User: The target is UPF0102 protein MBO_08302, from Moraxella.

Target sequence: MNTKATTKSIGDFYENRAVDWIESEHLTVIARNYNVPKVGEIDIVAKCIDALASGRIRKTLVFIEVRARKRGQFASSAESITTAKQYKIIHAAMHFLQEFDEFNEYDCRFDVIVFDYADGEDARGEWIKAAFLAC

Starting binder sequence: MSQSEEDERKLEIAHRAWTLLRINQRIKRTRLGSGLSPDHPVSRALKAAEDALQAIIDALAEEML

Computed backbone of the complex, before any changes:
Amino acid sequence: MNTKATTKSIGDFYENRAVDWIESEHLTVIARNYNVPKVGEIDIVAKCIDALASGRIRKTLVFIEVRARKRGQFASSAESITTAKQYKIIHAAMHFLQEFDEFNEYDCRFDVIVFDYADGEDARGEWIKAAFLAC
Amino acid sequence: MSQSEEDERKLEIAHRAWTLLRINQRIKRTRLGSGLSPDHPVSRALKAAEDALQAIIDALAEEML
């Protein structure tokens, strides 16, 4: 790894690792860096097609936020997304569903993938499924 | 109202708008909703509901900036 990598380079690297992980779990990545000006951004949008025990097919659209942070920051903040960030992600997801109406019949879910990295060590990843949602 | 309190209020509205959007999409997943032309009164009403929910969220974002 280049030790002079920028913050943007590091973020791009871990976003690519998230895509590889997502696809290894048999989800299909359908969009990356979906940006709505003045609204927000979604790092990765993926879809999952599951055959249920009943024989029915469940289609799920997953909105995924990828976070990469330097190891040593293990406070509970690793699992929480700020209120402002949650708002922006939900707001952008509503725009996505309006723009791409073929997903209106899908179930939806919001996930977070967190990578904790340190120089010279393999990053540890955690995939937090259904990380936030209104009840 | 503080910025933190305002952000929490907006998040609650966003969660409620999201919930209503999901209910709207469940209607579209039924045979009645999924088989209707865009011109059918139900299809037009579902689109109008989506637009209204989007407008609420858009308007709140503009108040922040």
């Amino acid at each position: 790894m280049n030790t002079k990598a920028t913050t943007k380079s590091i973020g791009d690297f871990y976003e690519n690792r998230a895509v590889d992980w997502i696809e290894s779990e048999h989800l299909t990545v359908i969009a990356r860096n979906y940006n709505v000006p003045k609204v927000g951004e979604i790092d990765i949008v993926a879809k999952c097609i599951d055959a249920l025990a009943s024989g029915r097919i469940r289609k799920t659209l997953v909105f995924i936020e990828v976070r990469a942070r330097k190891r040593g920051q293990f406070a509970s903040s690793a699992e929480s997304i700020t209120t402002a960030k949650q708002y922006k992600i939900i707001h952008a997801a509503m725009h996505f569903l309006q723009e791409f109406d073929e997903f209106n019949e899908y179930d939806c879910r919001f996930d977070v993938i967190v990578f904790d990295y340190a120089d010279g060590e393999d990053a540890r990843g955690e995939w937090i499924k259904a990380a936030f949602l209104a009840c | 109202m503080s910025q933190s309190e305002e952000d929490e209020r907006k998040l609650e509205i966003a969660h409620r708008a999201w919930t209503l959007l999901r209910i709207n999409q469940r209607i579209k997943r039924t045979r009645l909703g999924s088989g209707l032309s865009p011109d059918h009164p139900v299809s037009r009403a579902l689109k109008a509901a989506e637009d209204a929910l989007q407008a609420i969220i858009d308007a709140l974002a503009e108040e922040m900036l």

All structures and binding outcomes here are computational estimates, and none has been measured.

The binder's Glu50, on helix 2, rests against target Gln98. With E50D, would you predict a stronger or weaker binder?

Expert: Neither; it is comparable to before. Asp50 only grazes Gln98, while binder Asp7 settles against target Thr83. The longer glutamate's contact seems to add little, and the starting design remains the running best.

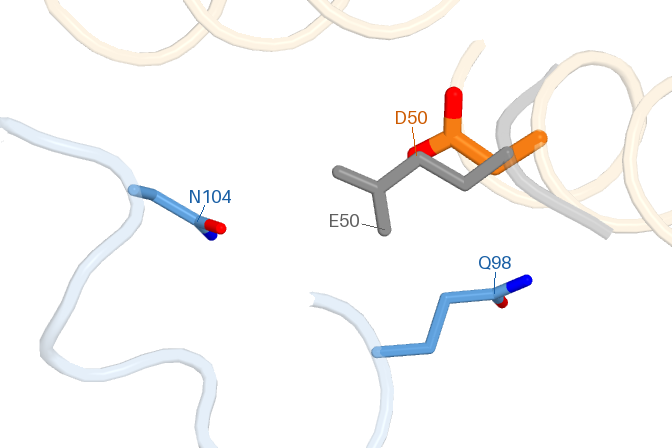
E50D near target Gln98 and Asn104, with the old side chain gray, the new one orange and target residues blue. Only one of the repeated predictions is pictured each time, with dashes for its possible hydrogen bonds; the text goes by what most predictions agree on, which may be fewer bonds.

User: Binder Gln25, on helix 1, lies against target Asn104 and hydrogen-bonds to it. Does Q25F make the modelled association less stable?

Expert: Yes, it does. The mutant has no reliable placement on the target. Phenylalanine cannot replace the amide's hydrogen bond, and its ring may be a poor match for this polar loop.

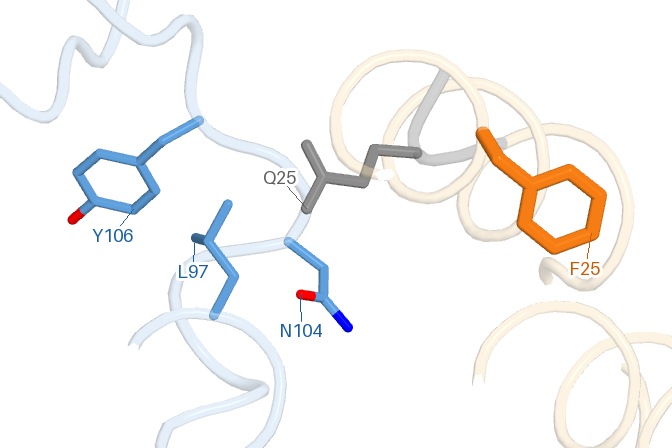
Q25F overlaid on the earlier design's pose, with target Leu97, Asn104 and Tyr106.

User: Binder Lys47, on helix 2, brushes target Gln98. Label K47R as a predicted gain, loss or neutral for binding.

Expert: Neutral. Arg47 makes no lasting contact with the target. This position is probably too peripheral for the choice between positive side chains to matter, and Lys47 stays.

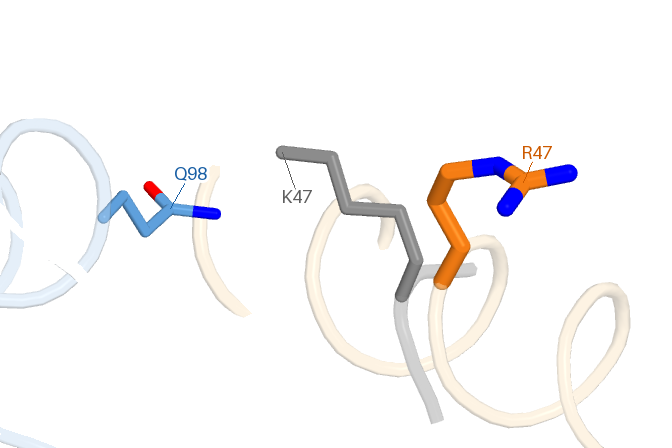
K47R beside target Gln98.

User: Binder Asp7, early in helix 1, lightly touches target Thr83. Is D7T expected to make this a better binder?

Expert: No, a worse one. Its position on the target becomes uncertain. Threonine branches close to the backbone, which may disturb the helix, but such a faint original contact explains little.

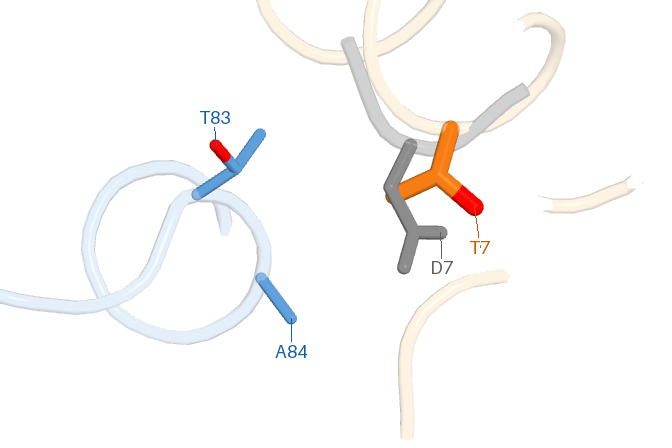
D7T superimposed on the earlier design's pose, near target Thr83 and Ala84.

User: Binder Arg22, on helix 1, hydrogen-bonds to the backbone of target Tyr106 and leans on Cys108. Would R22Q hurt the predicted grip?

Expert: Yes, it would weaken it. No dependable bound arrangement emerges. Glutamine is shorter and uncharged, so it may fail to reach the backbone that arginine bonds to.

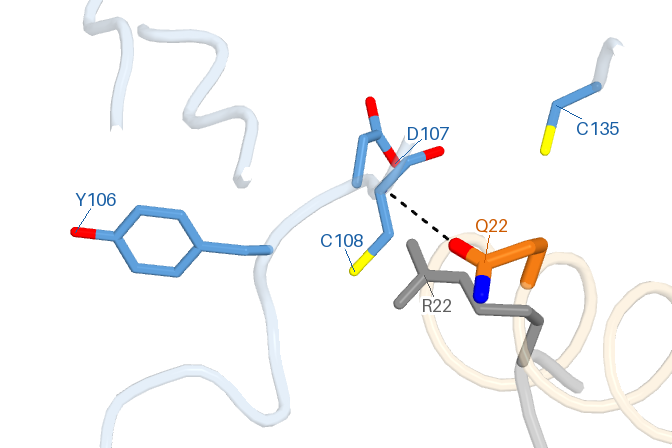
R22Q with target Tyr106, Asp107, Cys108 and Cys135.

User: Binder Trp18, on helix 1, nestles among target Ile90, Ala93, Met94, Leu97, Cys108, Phe110 and Leu133. Would you expect W18L to bind more strongly or more weakly?

Expert: More weakly. The mutant cannot be placed with confidence. Leucine is hydrophobic too, but it is probably too small to cover the broad nonpolar patch that tryptophan's fused rings span.

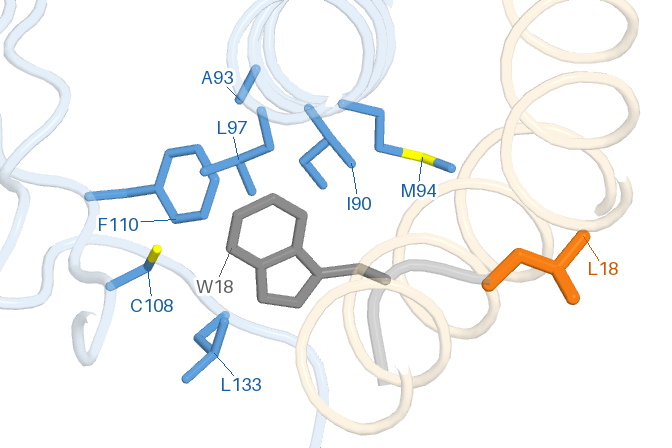
W18L overlaid on the earlier design's pose, among target Ile90, Ala93, Met94, Leu97, Cys108, Phe110 and Leu133.

User: Binder Lys10, on helix 1, skims target Tyr87. Does K10L destabilize the predicted complex?

Expert: Yes, it becomes less stable. How the mutant sits is unclear. Leucine might seem a natural partner for an aromatic ring, but a flexible side chain with a charged tip may suit this edge better. The light contact leaves the cause open.

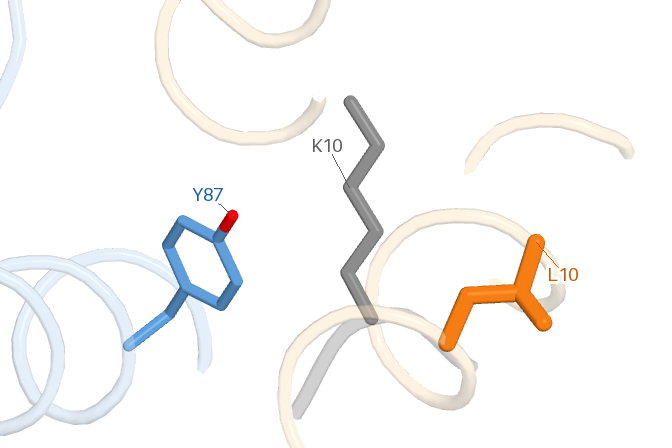
K10L superimposed on the earlier design's pose, beside target Tyr87.

User: Back to binder Asp7 and its glancing contact with target Thr83. Is D7N a computed gain, loss or neutral?

Expert: Neutral. Asn7 grazes Thr83 in the same way, and binder Arg29 loses its hydrogen bond to the backbone of target Glu105 at no evident net cost. Asparagine keeps aspartate's shape, which suggests the negative charge is dispensable. The running best keeps Asp7.

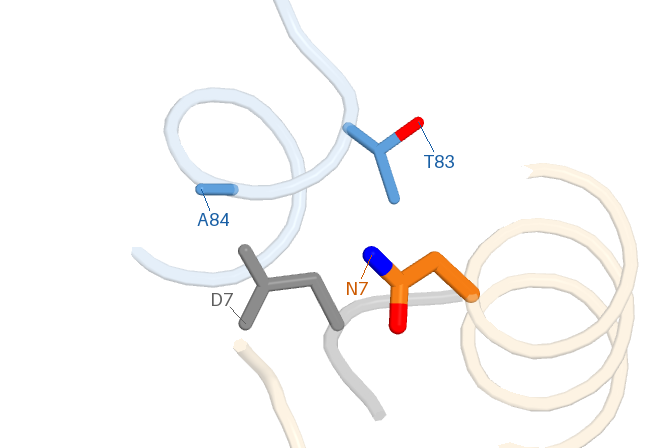
D7N near target Thr83 and Ala84.

User: Does D7Q, at that same spot beside target Thr83, give a better binder in the predictions?

Expert: No, a worse one. The mutant finds no well-defined pose. With asparagine tolerated and both threonine and glutamine unfavorable, the position appears to prefer the length and shape of aspartate. Polarity alone is not enough.

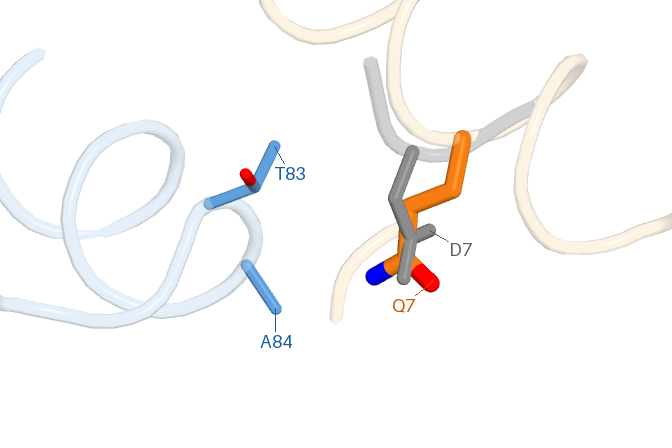
D7Q overlaid on the earlier design's pose, near target Thr83 and Ala84.

User: Binder Ile57, on helix 2, lies against target Tyr87, His91 and Met94, and its backbone hydrogen-bonds to Tyr87. Would I57V hurt the modelled grip?

Expert: No, it would improve it. Val57 keeps all those contacts, and binder His15 now meets target Ile90. Valine is one carbon smaller, which may let the helices seat more comfortably against the target. This mutant becomes the running best.

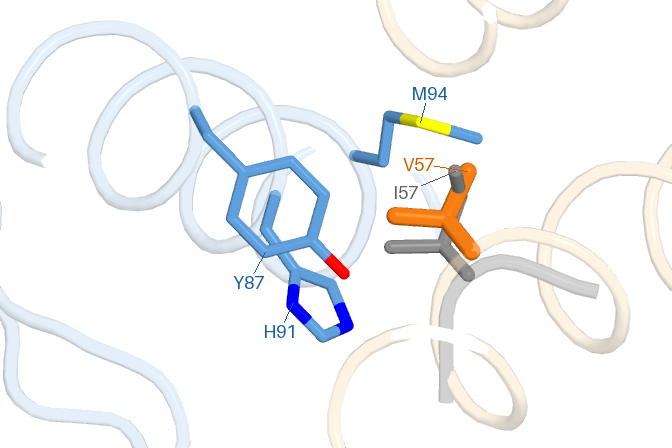
I57V with target Tyr87, His91 and Met94.

User: In that design, binder His15 on helix 1 touches target Ile90 and Leu133. Would adding H15R make the predicted binding stronger or weaker?

Expert: Stronger. Arg15 gives up Ile90, stays against Leu133 and forms a hydrogen bond to target Gln86. Its long stem can probably cover nonpolar surface while its tip reaches a polar partner. The running best is now I57V+H15R.

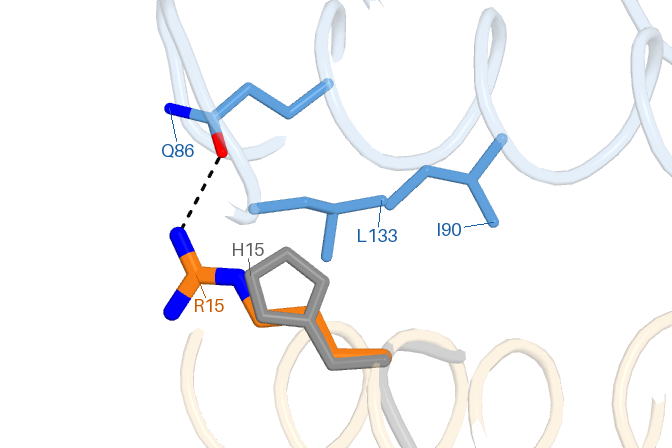
H15R with target Gln86, Ile90 and Leu133.

User: Binder Trp18 still fills the target patch of Ile90, Ala93, Met94, Leu97, Cys108, Phe110 and Leu133. On this background, does W18L make the computed association less stable?

Expert: Yes, much less stable. Again there is no trustworthy placement. Val57 and Arg15 do not make up for the missing rings, which supports reading Trp18 as the main hydrophobic anchor.

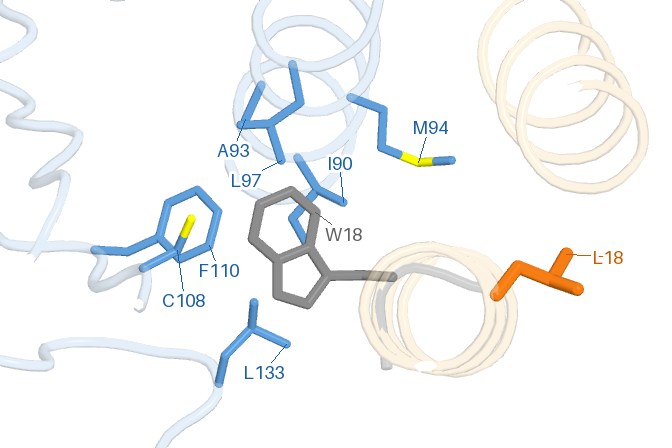
W18L superimposed on the earlier design's pose, among target Ile90, Ala93, Met94, Leu97, Cys108, Phe110 and Leu133.

User: Binder Met64, at the end of helix 2, rests on target Tyr87. Label M64I as a predicted gain, loss or neutral.

Expert: Neutral. Ile64 has no persistent contact with the target, so methionine's touch on Tyr87 apparently contributes little. The swap is not carried forward.

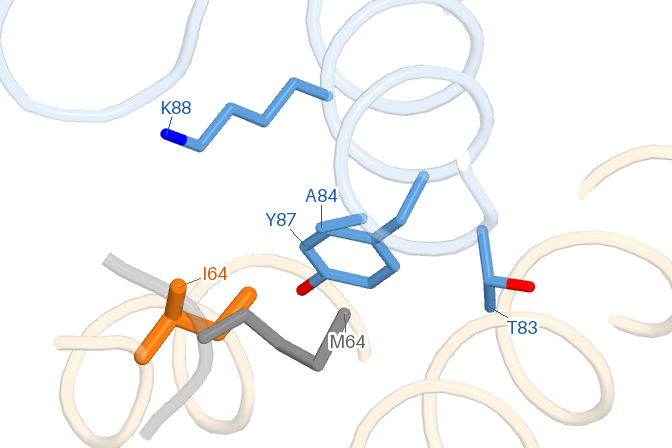
M64I near target Thr83, Ala84, Tyr87 and Lys88.

User: Binder Leu60, on helix 2, also sits against target Tyr87. Is L60Q predicted to make a better binder?

Expert: No, it's about the same. Gln60 lies against target His91 instead. Binder Val57 loses its contact and hydrogen bond with Tyr87, and binder Gln54 leaves target Met94. On helix 1, Asp7 now touches and hydrogen-bonds to Tyr87, while Ala14 reaches target Ile90. These changes may cancel out, and Leu60 stays.

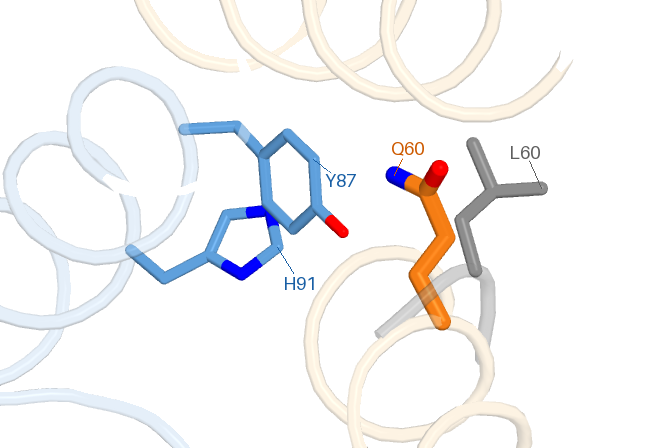
L60Q with target Tyr87 and His91.

User: Binder Val57 contacts target Tyr87, His91 and Met94, with a backbone hydrogen bond to Tyr87. Would V57I, restoring the original residue alongside Arg15, hurt the expected grip?

Expert: Yes, it would weaken it greatly. Ile57 keeps the hydrogen bond and still meets His91 and Met94, but no longer nestles against Tyr87. That loss hardly explains the size of the drop, since L60Q tolerates it. Both comparisons favor valine, though, so isoleucine's extra bulk may be the problem.

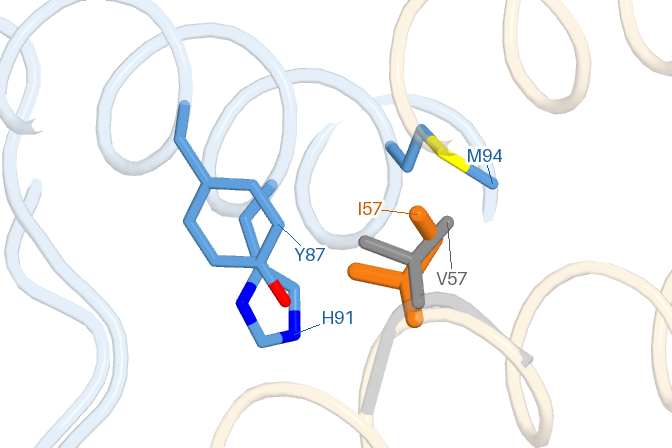
V57I with target Tyr87, His91 and Met94.

User: Binder Asp58, on helix 2, hydrogen-bonds to target His91 and His95. With D58H, would you predict a stronger or weaker binder?

Expert: Weaker. His58 loses both bonds and merely brushes target Tyr87 and His91. Binder Lys10 leaves Tyr87, and binder Gln25 and Gln54 lose their hydrogen bonds to target Asn104 and His95, respectively. New bonds from binder Arg22 to Asn104 and from Gln54 to target Gln98 do not compensate. A compact carboxylate probably complements the target's histidines better than another ring does.

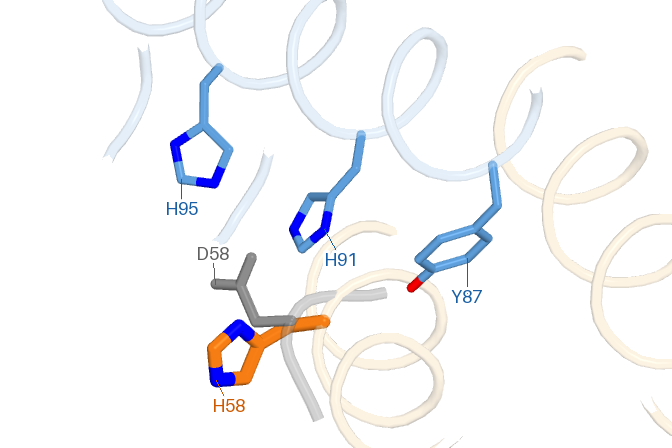
D58H with target Tyr87, His91 and His95.

User: Binder Ala55, within helix 2, has no sustained contact with the target. Does A55P make the modelled association less stable?

Expert: No, it becomes much more stable. Pro55 makes no lasting contact either. Binder Asp7 gains a contact and a hydrogen bond with target Tyr87, and binder Ala14 meets target Ile90, while binder Gln54 lets go of target Met94 and His95.

Proline often bends a helix, so it may help by repositioning helix 2. The new contacts alone don't explain the gain, because they also appear with L60Q, which is neutral. The swap joins the running best.

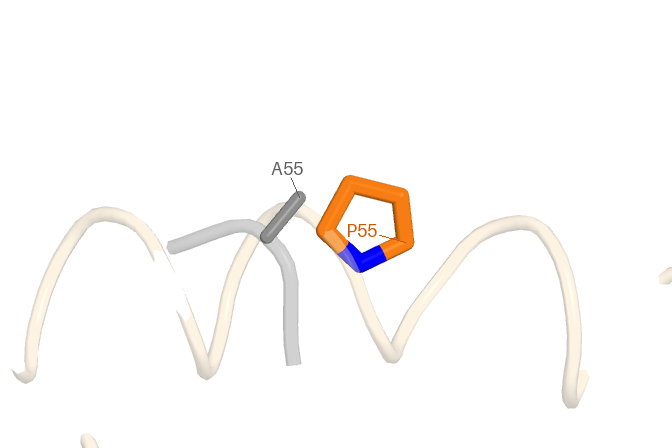
A55P with the old binder laid onto the new pose and no target residue close enough to draw.

User: Which design is best overall?

Expert: The one carrying I57V+H15R+A55P, which is predicted to bind far better than the starting design and has a confidently modelled interface.

Its sequence is: MSQSEEDERKLEIARRAWTLLRINQRIKRTRLGSGLSPDHPVSRALKAAEDALQPIVDALAEEML

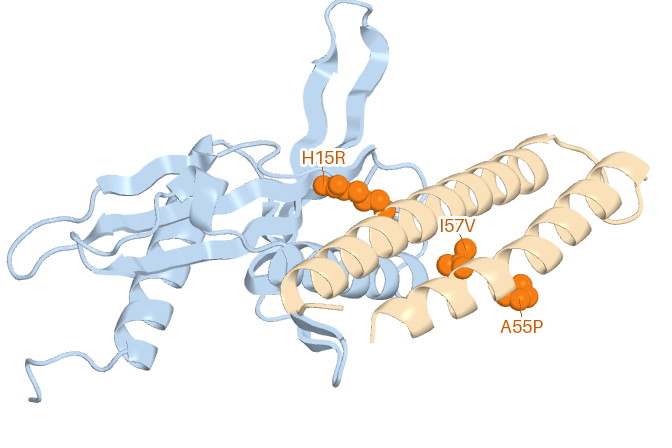
The whole final complex, with the target pale blue, the binder pale orange and side chains that differ from the start as orange spheres.

User: What does this target want from a binder?

Expert: The predictions favor a large aromatic anchor at binder position 18, where tryptophan covers the target's nonpolar patch around Ile90, Met94, Leu97 and Phe110. Binder Leu11, Ala14, Ala17 and Leu21 extend that nonpolar face along helix 1, although no swap tests them.

Around the anchor, they favor polar side chains with the reach to meet their partners. Binder Arg22 hydrogen-bonds to the backbone of target Tyr106, and binder Gln25 to target Asn104. Arginine is preferred to histidine at position 15, and in the final model it bonds to the backbone of target Leu133 rather than to Gln86. Near target Thr83 and Tyr87, position 7 suits aspartate or asparagine, and position 10 suits lysine over leucine.

On helix 2, the predictions favor Pro55, Val57 and Asp58. None appears among the final model's contacts, so their value there may be indirect, and the preferences at 57 and 58 come from designs without the proline. Positions 47, 50, 60 and 64 tolerate the swaps tried.

They argue against shrinking the anchor to leucine, trading Arg22 for glutamine, or placing a hydrophobic residue at 10 or 25, at least the leucine and phenylalanine tried there. Threonine or glutamine at 7, isoleucine at 57 and histidine at 58 are also best avoided.